The surface covered by this nanobody is a largely helical patch on FliS, a flagellar export chaperone from Bacillaceae. Three separate stretches of the target chain meet there, mixing nonpolar side chains with charged ones.

Target sequence: MALNNAYQSYENNQVLYAKKEELPLLLYTGAIKFILQARMAMEKKDWQRANDRIQRAQKIVTELMVTLNMDIEISKSFIVLYDYMKEKLIEANIKKEEQLLVEVEKMLIELQDTWKEALKIVRPA

Starting nanobody sequence: QVQLQESGGGLVQAGSSLRLACAATGSTGIIIYMGWYRQAPGKQRGMVAIISRRGNTIYADSVKGRFTISRDNAKNTVYLQMNSLKPEDTATYYCHAVEVPRGGSPYDYTDYWGQGTQVTVSS

Predicted starting complex, target first:
């Protein structure tokens, strides 16, 4: 363990209490970042880096699926949407097609914007 | 409690158009998603279209290019324009809304359903 215990305890407390409702924003932001990096790598024909960035985005989309509340019907629609995103990320990687990454990126940005709006509504002014 | 009132269903011939509307009342938070689902006899309820408060849309493959969802945020009303109707579009159409509460957590969102409106498309 490279980090000392005092540092780990401080970060864990801040993450646990301060970022709970911001977790989806972190996930969306991370996935969007990795997709942008994958697109840049593809434009430079750096296929190893593109593959690595796409796989990281895939893992984040899987995490988003795992956190859904399946008691709400719209979550079933989001499962289908997230499955579609994962399929397109895999296809983009195999076929080296940047446009499929652009499509997934747009979908993630739209979901991120909705979560941002929800955070503004629930937070005191 | 959010209450959803659908209107605009009916009996039409194949190839015709219908426009469904659904007004939401009683919201104390904000309705971040509205949408339409449909259920034919003996089938599970399925998504038709969803629209976010910002206007981003998701459609079922079976209705893409024929149906258009839109929303008036000031009236908390969602619309479904259904063109080129087919007999397989026959179903009860349900309005659906997802509300995020004020002063809570965004994880406390709740969904609400309308009573449904019948759409019947004869050949």

On the target, the first stretch supplies K20, E21 and P24, the second runs from I72 to L81, and the third from E110 to R123. Residues are numbered sequentially along each chain, with no antibody numbering scheme. The structures described here, and everything concluded from them about binding, come from computation rather than measurement.

Each variant makes one or more swaps in the nanobody and is compared with its parent, the best design so far. The first parent is the starting nanobody, which has no reliably predicted position on FliS.

What happens with R53→G/Y107→N, which removes an arginine side chain from CDR2 and puts a small amide in place of a CDR3 ring?

Result: The variant ranks lower than its parent. Neither design can be placed on the target with confidence, so contacts cannot explain the difference, and the effects of the two swaps cannot be separated.

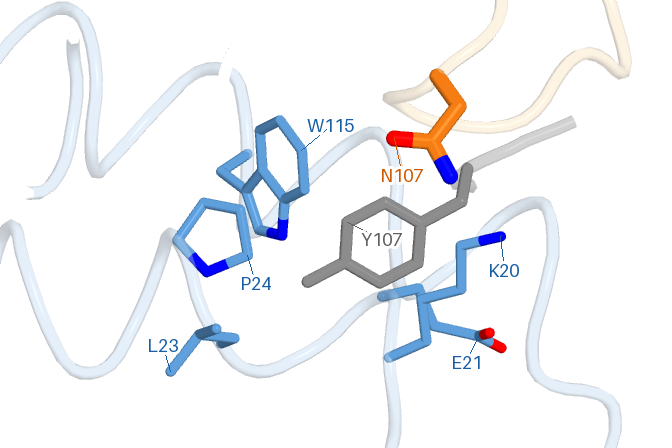
Y107→N is shown with the old side chain in gray, the new one in orange, and target residues K20, E21, L23, P24 and W115 in blue. The close-ups each come from a single predicted structure, whose polar contacts are dashed; the discussion ignores those that don't recur across predictions.

How does the nanobody fare with Y33→S, which trades a CDR1 tyrosine for a much smaller hydroxyl-bearing residue?

Result: The swap is predicted to diminish binding. The pose is uncertain before and after. Since serine keeps a hydroxyl but lacks the ring, one tentative inference is that the ring is useful.

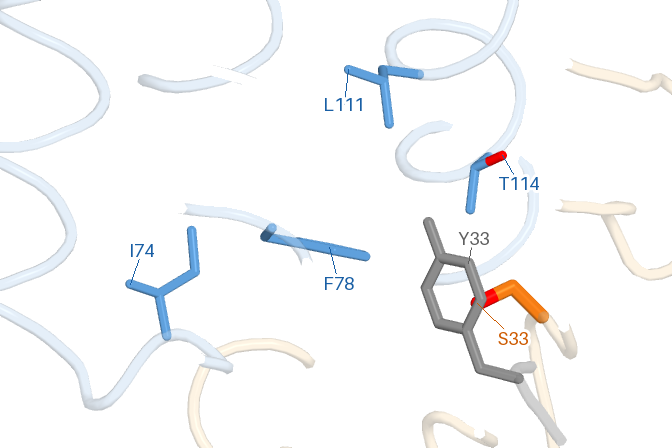
Y33→S is shown with target residues I74, F78, L111 and T114.

What is the effect of D111→T, which takes a negative charge out of CDR3?

Result: This variant also ranks lower. Threonine is neutral and branches close to the backbone, so both charge and shape change. Without a dependable pose for either design, there is no telling which matters.

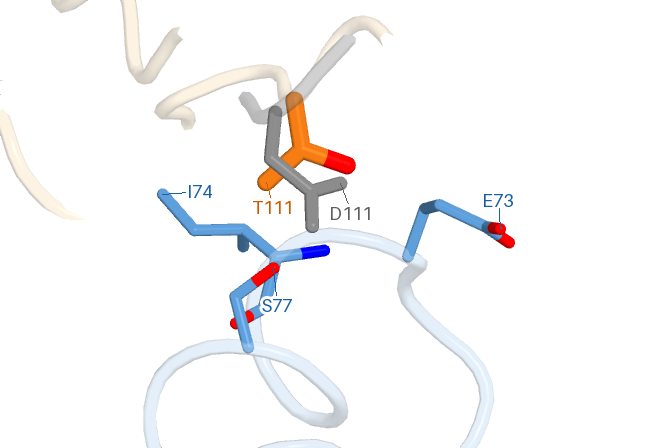
D111→T is shown with target residues E73, I74 and S77, the old binder laid onto the new pose.

What if CDR1 gains a negative charge, through Y33→D?

Result: The swap is predicted to destabilize the complex, and the starting design remains the parent. Again there are no trustworthy contacts to compare. Aspartate and serine differ in charge but are both small and polar, which suggests that losing the tyrosine is their shared problem.

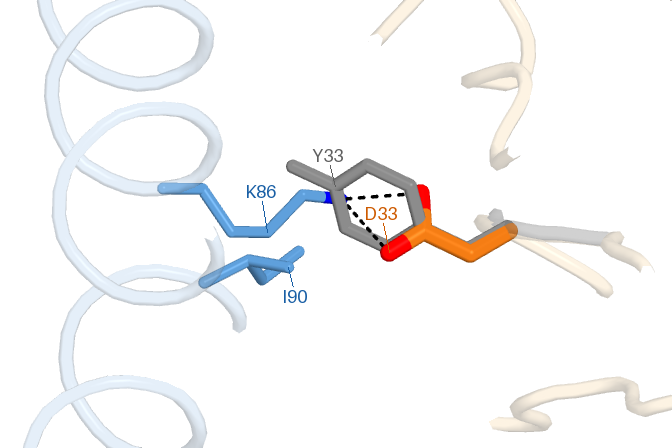
Y33→D is shown with target residues K86 and I90, the old binder laid onto the new pose.

What comes of I30→L/Y107→L, which places a leucine in both CDR1 and CDR3?

Result: The pair is predicted to stabilize the complex, and this variant becomes the parent. The nanobody now has a well-defined pose. Its L30 rests against target E117 and I121, while its L107 lies against target K20, E21 and W115.

Leucine can suit such surroundings because lysine and glutamate have nonpolar carbon stems beneath their charged tips. Together with a nearby isoleucine or tryptophan, those stems plausibly offer a surface for hydrophobic packing. The swaps arrive together, so neither can take the credit alone.

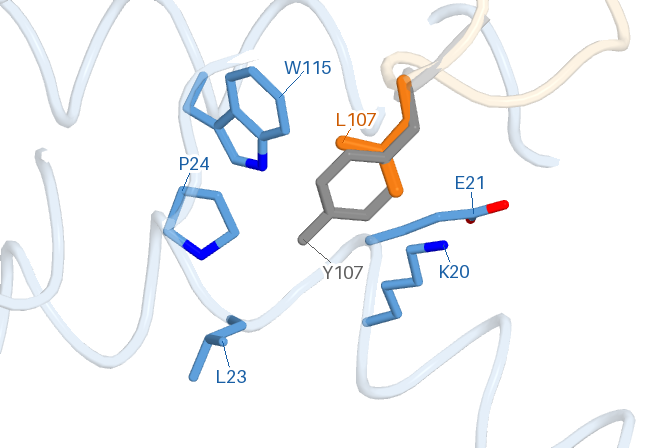
Y107→L is shown with target residues K20, E21, L23, P24 and W115.

How does this parent respond to Y33→N/R102→L, with an amide in CDR1 and a nonpolar side chain in CDR3?

Result: The variant ranks far lower. In the parent, binder Y33 sits against target I74, F78 and T114, bridging two helical stretches, whereas binder R102 only grazes target I121. After the swaps, the pose becomes uncertain. Loss of the ring is the likelier cause, given the earlier swaps at position 33, but R102→L may contribute.

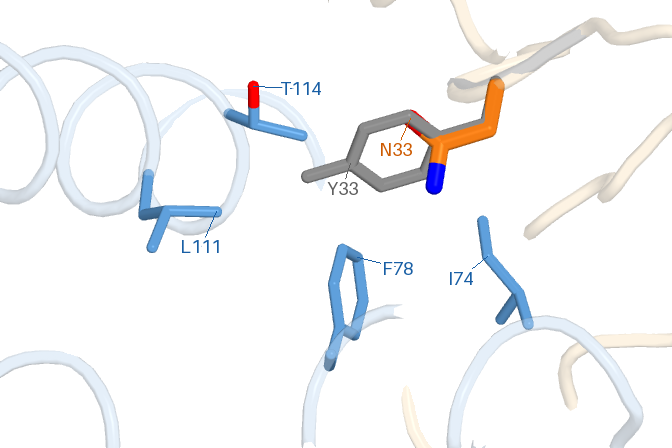
Y33→N is shown with target residues I74, F78, L111 and T114, the variant laid onto the earlier design's pose.

What do two aromatic side chains do in CDR3, as in P101→H/G104→F?

Result: Together they are predicted to diminish binding. The parent's P101 makes only glancing contact with target I121 and V122, and its G104 with V122, yet the variant cannot be placed reliably. Such light contacts explain little. Proline restricts a backbone and glycine frees it, so replacing both may alter the shape of the loop, or the new rings may be hard to accommodate.

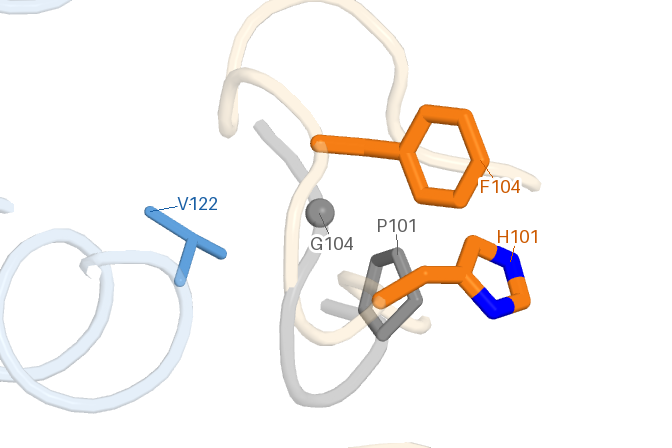
P101→H/G104→F is shown with target residue V122.

What follows from R54→H/Y109→R, which removes an arginine from CDR2 and adds one to CDR3?

Result: The pair is predicted to destabilize the complex severely. In the parent, binder R54 lies against target D113 and forms a salt bridge with it, and binder Y109 leans on target I72. The variant has no dependable pose.

Either swap could be costly. Histidine is shorter than arginine and mostly uncharged at neutral pH, making it a poor substitute in a salt bridge, while arginine at 109 brings a charge to a position that faces a nonpolar side chain.

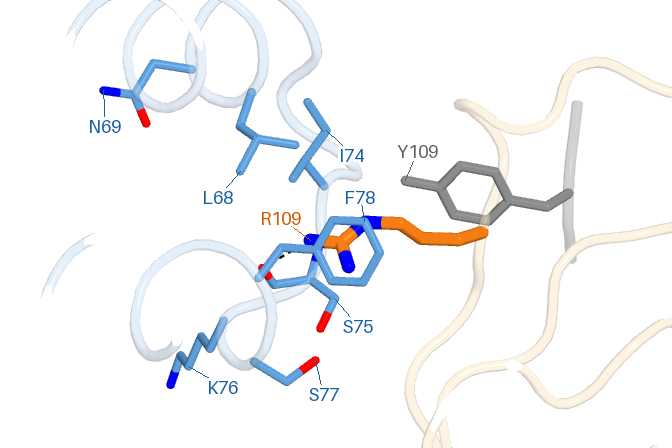
Y109→R is shown with target residues L68, N69, I74, S75, K76, S77 and F78.

Where does N56→S/Y109→M rank, with a smaller polar residue in CDR2 and a flexible nonpolar one in CDR3?

Result: It ranks higher, and both swaps are carried forward. Binder S56 touches target E110, as the asparagine does in the parent. Binder M109 keeps the contact with target I72 and also reaches target W115. Elsewhere, binder R54 gains a salt bridge with target E110, while binder V100 loses its packing against target A118.

Methionine may adapt to this nonpolar spot more easily than a rigid ring, and serine may leave more room for the nearby R54. Both are inferences, since neither swap is tested alone.

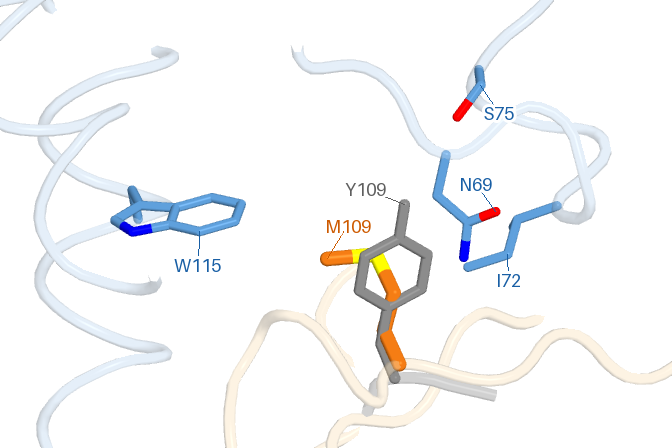
Y109→M is shown with target residues N69, I72, S75 and W115.

What does G104→T do, giving a CDR3 glycine a small branched side chain?

Result: It is predicted to boost binding greatly, and the variant becomes the parent. Binder G104 only brushes target V122, and T104 brushes V122 and R123. Meanwhile, binder R53 loses its packing against target E117. These small changes do not explain so large a gain. Threonine allows fewer backbone conformations than glycine and might steady the loop in a useful shape.

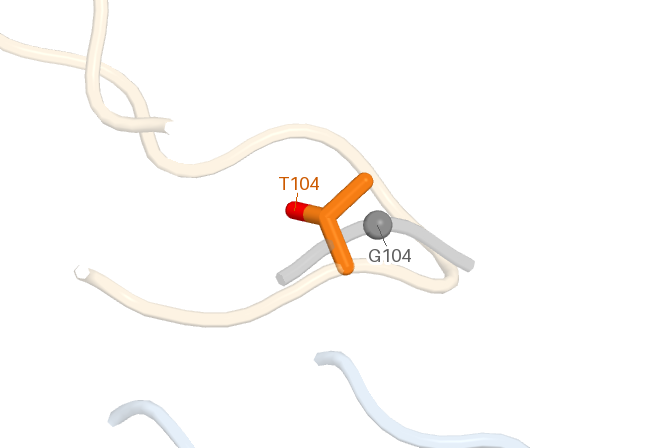
G104→T is shown alone, as no target residue is close enough to be drawn.

How does I32→Y perform, adding a large ring with a hydroxyl to CDR1?

Result: The variant ranks far below its parent. Binder I32 hardly reaches target A118. Y32 presses against target T114, E117 and A118, and forms hydrogen bonds with E117 and with the backbone of T114 and A118. Its neighbours give up contacts, however: binder L30 loses target A118, and binder Y33 loses target T114.

The tyrosine appears to compete for a surface that CDR1 already occupies. A residue can gain contacts while the design as a whole loses ground.

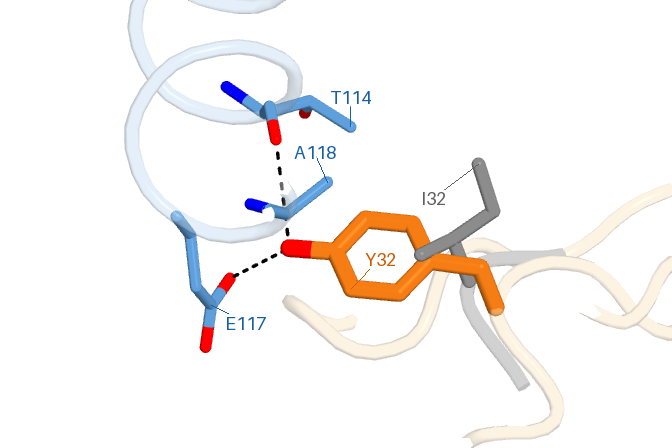
I32→Y is shown with target residues T114, E117 and A118.

What about L107→D, which puts an acid in CDR3 near the target's K20 and E21?

Result: This swap is predicted to diminish binding sharply. The parent's L107 nestles against target K20, E21 and W115, but with aspartate the nanobody's placement becomes unreliable. Although aspartate could in principle pair with the lysine, it offers little nonpolar surface to the tryptophan and may be repelled by the glutamate. The site seems to favor packing over a negative charge.

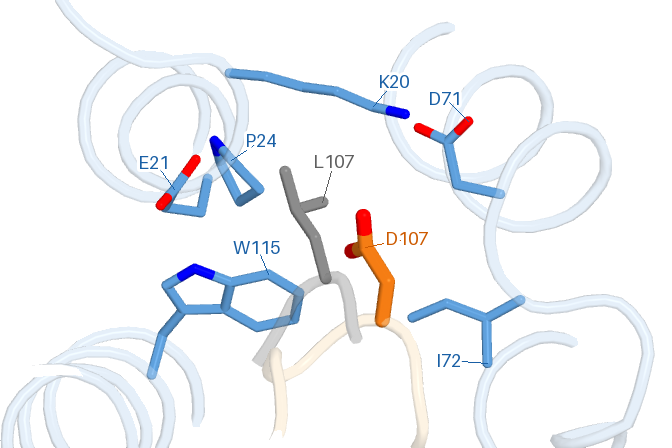
L107→D is shown with target residues K20, E21, P24, D71, I72 and W115.

What happens when CDR1 gains bulk and CDR3 sheds some, in I32→Y/V100→A?

Result: The combination is predicted to destabilize the complex greatly. Where binder I32 only skims target A118, Y32 lies against T114 and A118. Binder V100 contacts target V122 in the parent, but A100 has no lasting partner.

The whole pose also moves. Binder Y33 leaves target I74 and T114 and picks up L81, binder L30 loses target A118, and the nanobody's framework residues Y37 and M47 meet target V80. I32→Y is already very costly alone, and trimming V100 does not rescue it.

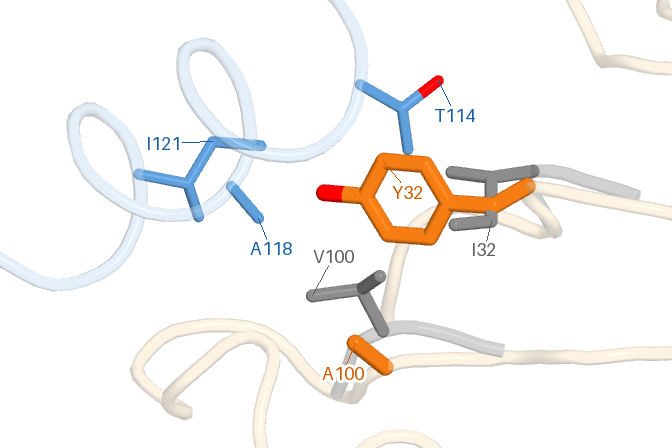
I32→Y/V100→A is shown with target residues T114, A118 and I121, the old binder laid onto the new pose.

How does Y33→Q fare, offering a longer polar side chain than those tried at this CDR1 position so far?

Result: It ranks far lower. The parent's Y33 spans target I74, F78 and T114, while Q33 retains only F78, and the nanobody shifts. Binder I50 and V98 both lose target I74, and binder Y37 trades its packing against target E73 for a hydrogen bond to the backbone of target S77. New contacts from binder L30 to target E117 and from binder I32 to target T114 do not compensate.

Because this swap stands alone, it is good evidence that the tyrosine helps hold the modelled interface in register, probably through its broad, flat ring.

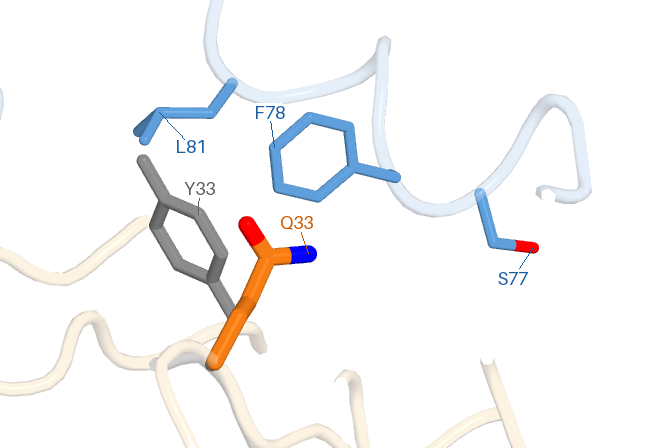
Y33→Q is shown with target residues S77, F78 and L81, the old binder laid onto the new pose.

What if that glutamine is paired with a shorter CDR3 side chain, as Y33→Q/V100→A?

Result: The pair is predicted to diminish binding steeply, and the parent is kept. The swaps replace both the ring that meets target I74, F78 and T114 and the valine that meets target V122, and no credible pose remains. Y33→Q causes a large drop by itself, so the share due to V100→A is unknown.

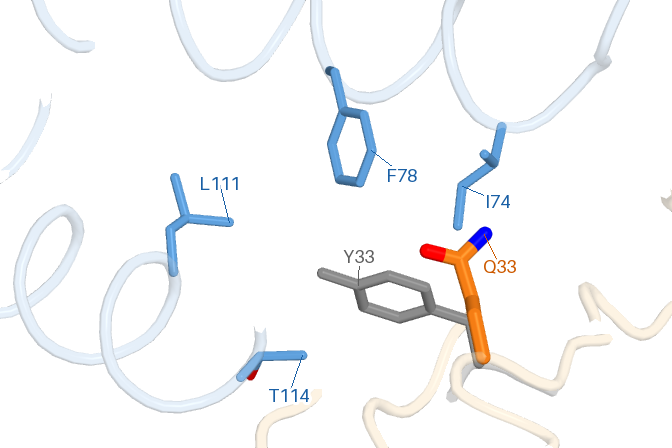
Y33→Q is shown with target residues I74, F78, L111 and T114, the variant laid onto the earlier design's pose.

The best design overall carries I30→L/N56→S/G104→T/Y107→L/Y109→M. It ranks far higher than the starting nanobody and has a confidently predicted interface.

Final nanobody sequence: QVQLQESGGGLVQAGSSLRLACAATGSTGLIIYMGWYRQAPGKQRGMVAIISRRGSTIYADSVKGRFTISRDNAKNTVYLQMNSLKPEDTATYYCHAVEVPRGTSPLDMTDYWGQGTQVTVSS

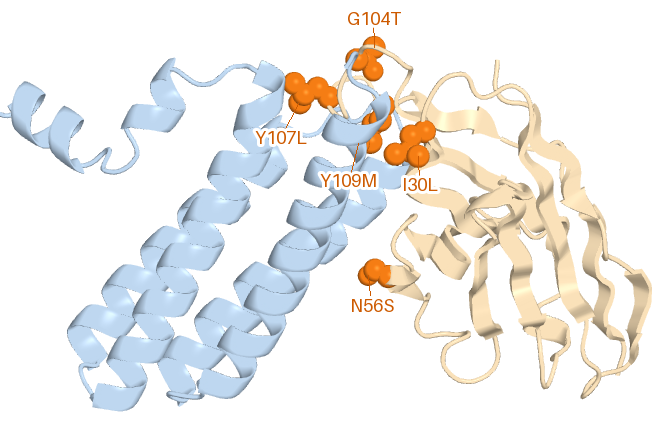
The whole final complex is shown with the target in pale blue, the binder in pale orange, and the side chains that differ from the start as orange spheres.

Against this face of FliS, the predictions favor a nonpolar core built around a tyrosine at binder position 33, which spans target I74, F78 and T114. Binder I50 and V98 add aliphatic packing around target I74. Nearby, the framework aromatics Y37 and W113 lie against target E73, while binder D111 touches target I72 and forms a hydrogen bond with the backbone of E73.

Around that core, they favor nonpolar side chains of moderate size. In the final model, binder L30 meets target A118 and I121, binder L107 meets target K20, E21 and W115, and binder M109 meets target I72. Binder P106 covers target W115, A118 and L119, and target V122 is held by binder V100 and a backbone-to-backbone hydrogen bond with binder G103. Threonine is strongly preferred to glycine at binder position 104, despite little direct contact.

Positive charge in CDR2 complements the target's acidic helix. Binder R53 forms a salt bridge with target E117, and binder R54 pairs with target D113 and E117. Variants lacking either arginine rank lower, although each also carries a second swap.

The predictions argue most clearly against smaller polar residues at binder position 33, aspartate at 107 and a bulky tyrosine at 32. Arginine at 109, alanine at 100 and aromatic rings at 101 and 104 are suspect too, but appear only in paired swaps. Overall, they favor side chains that fit their own patch of the target without displacing their neighbours.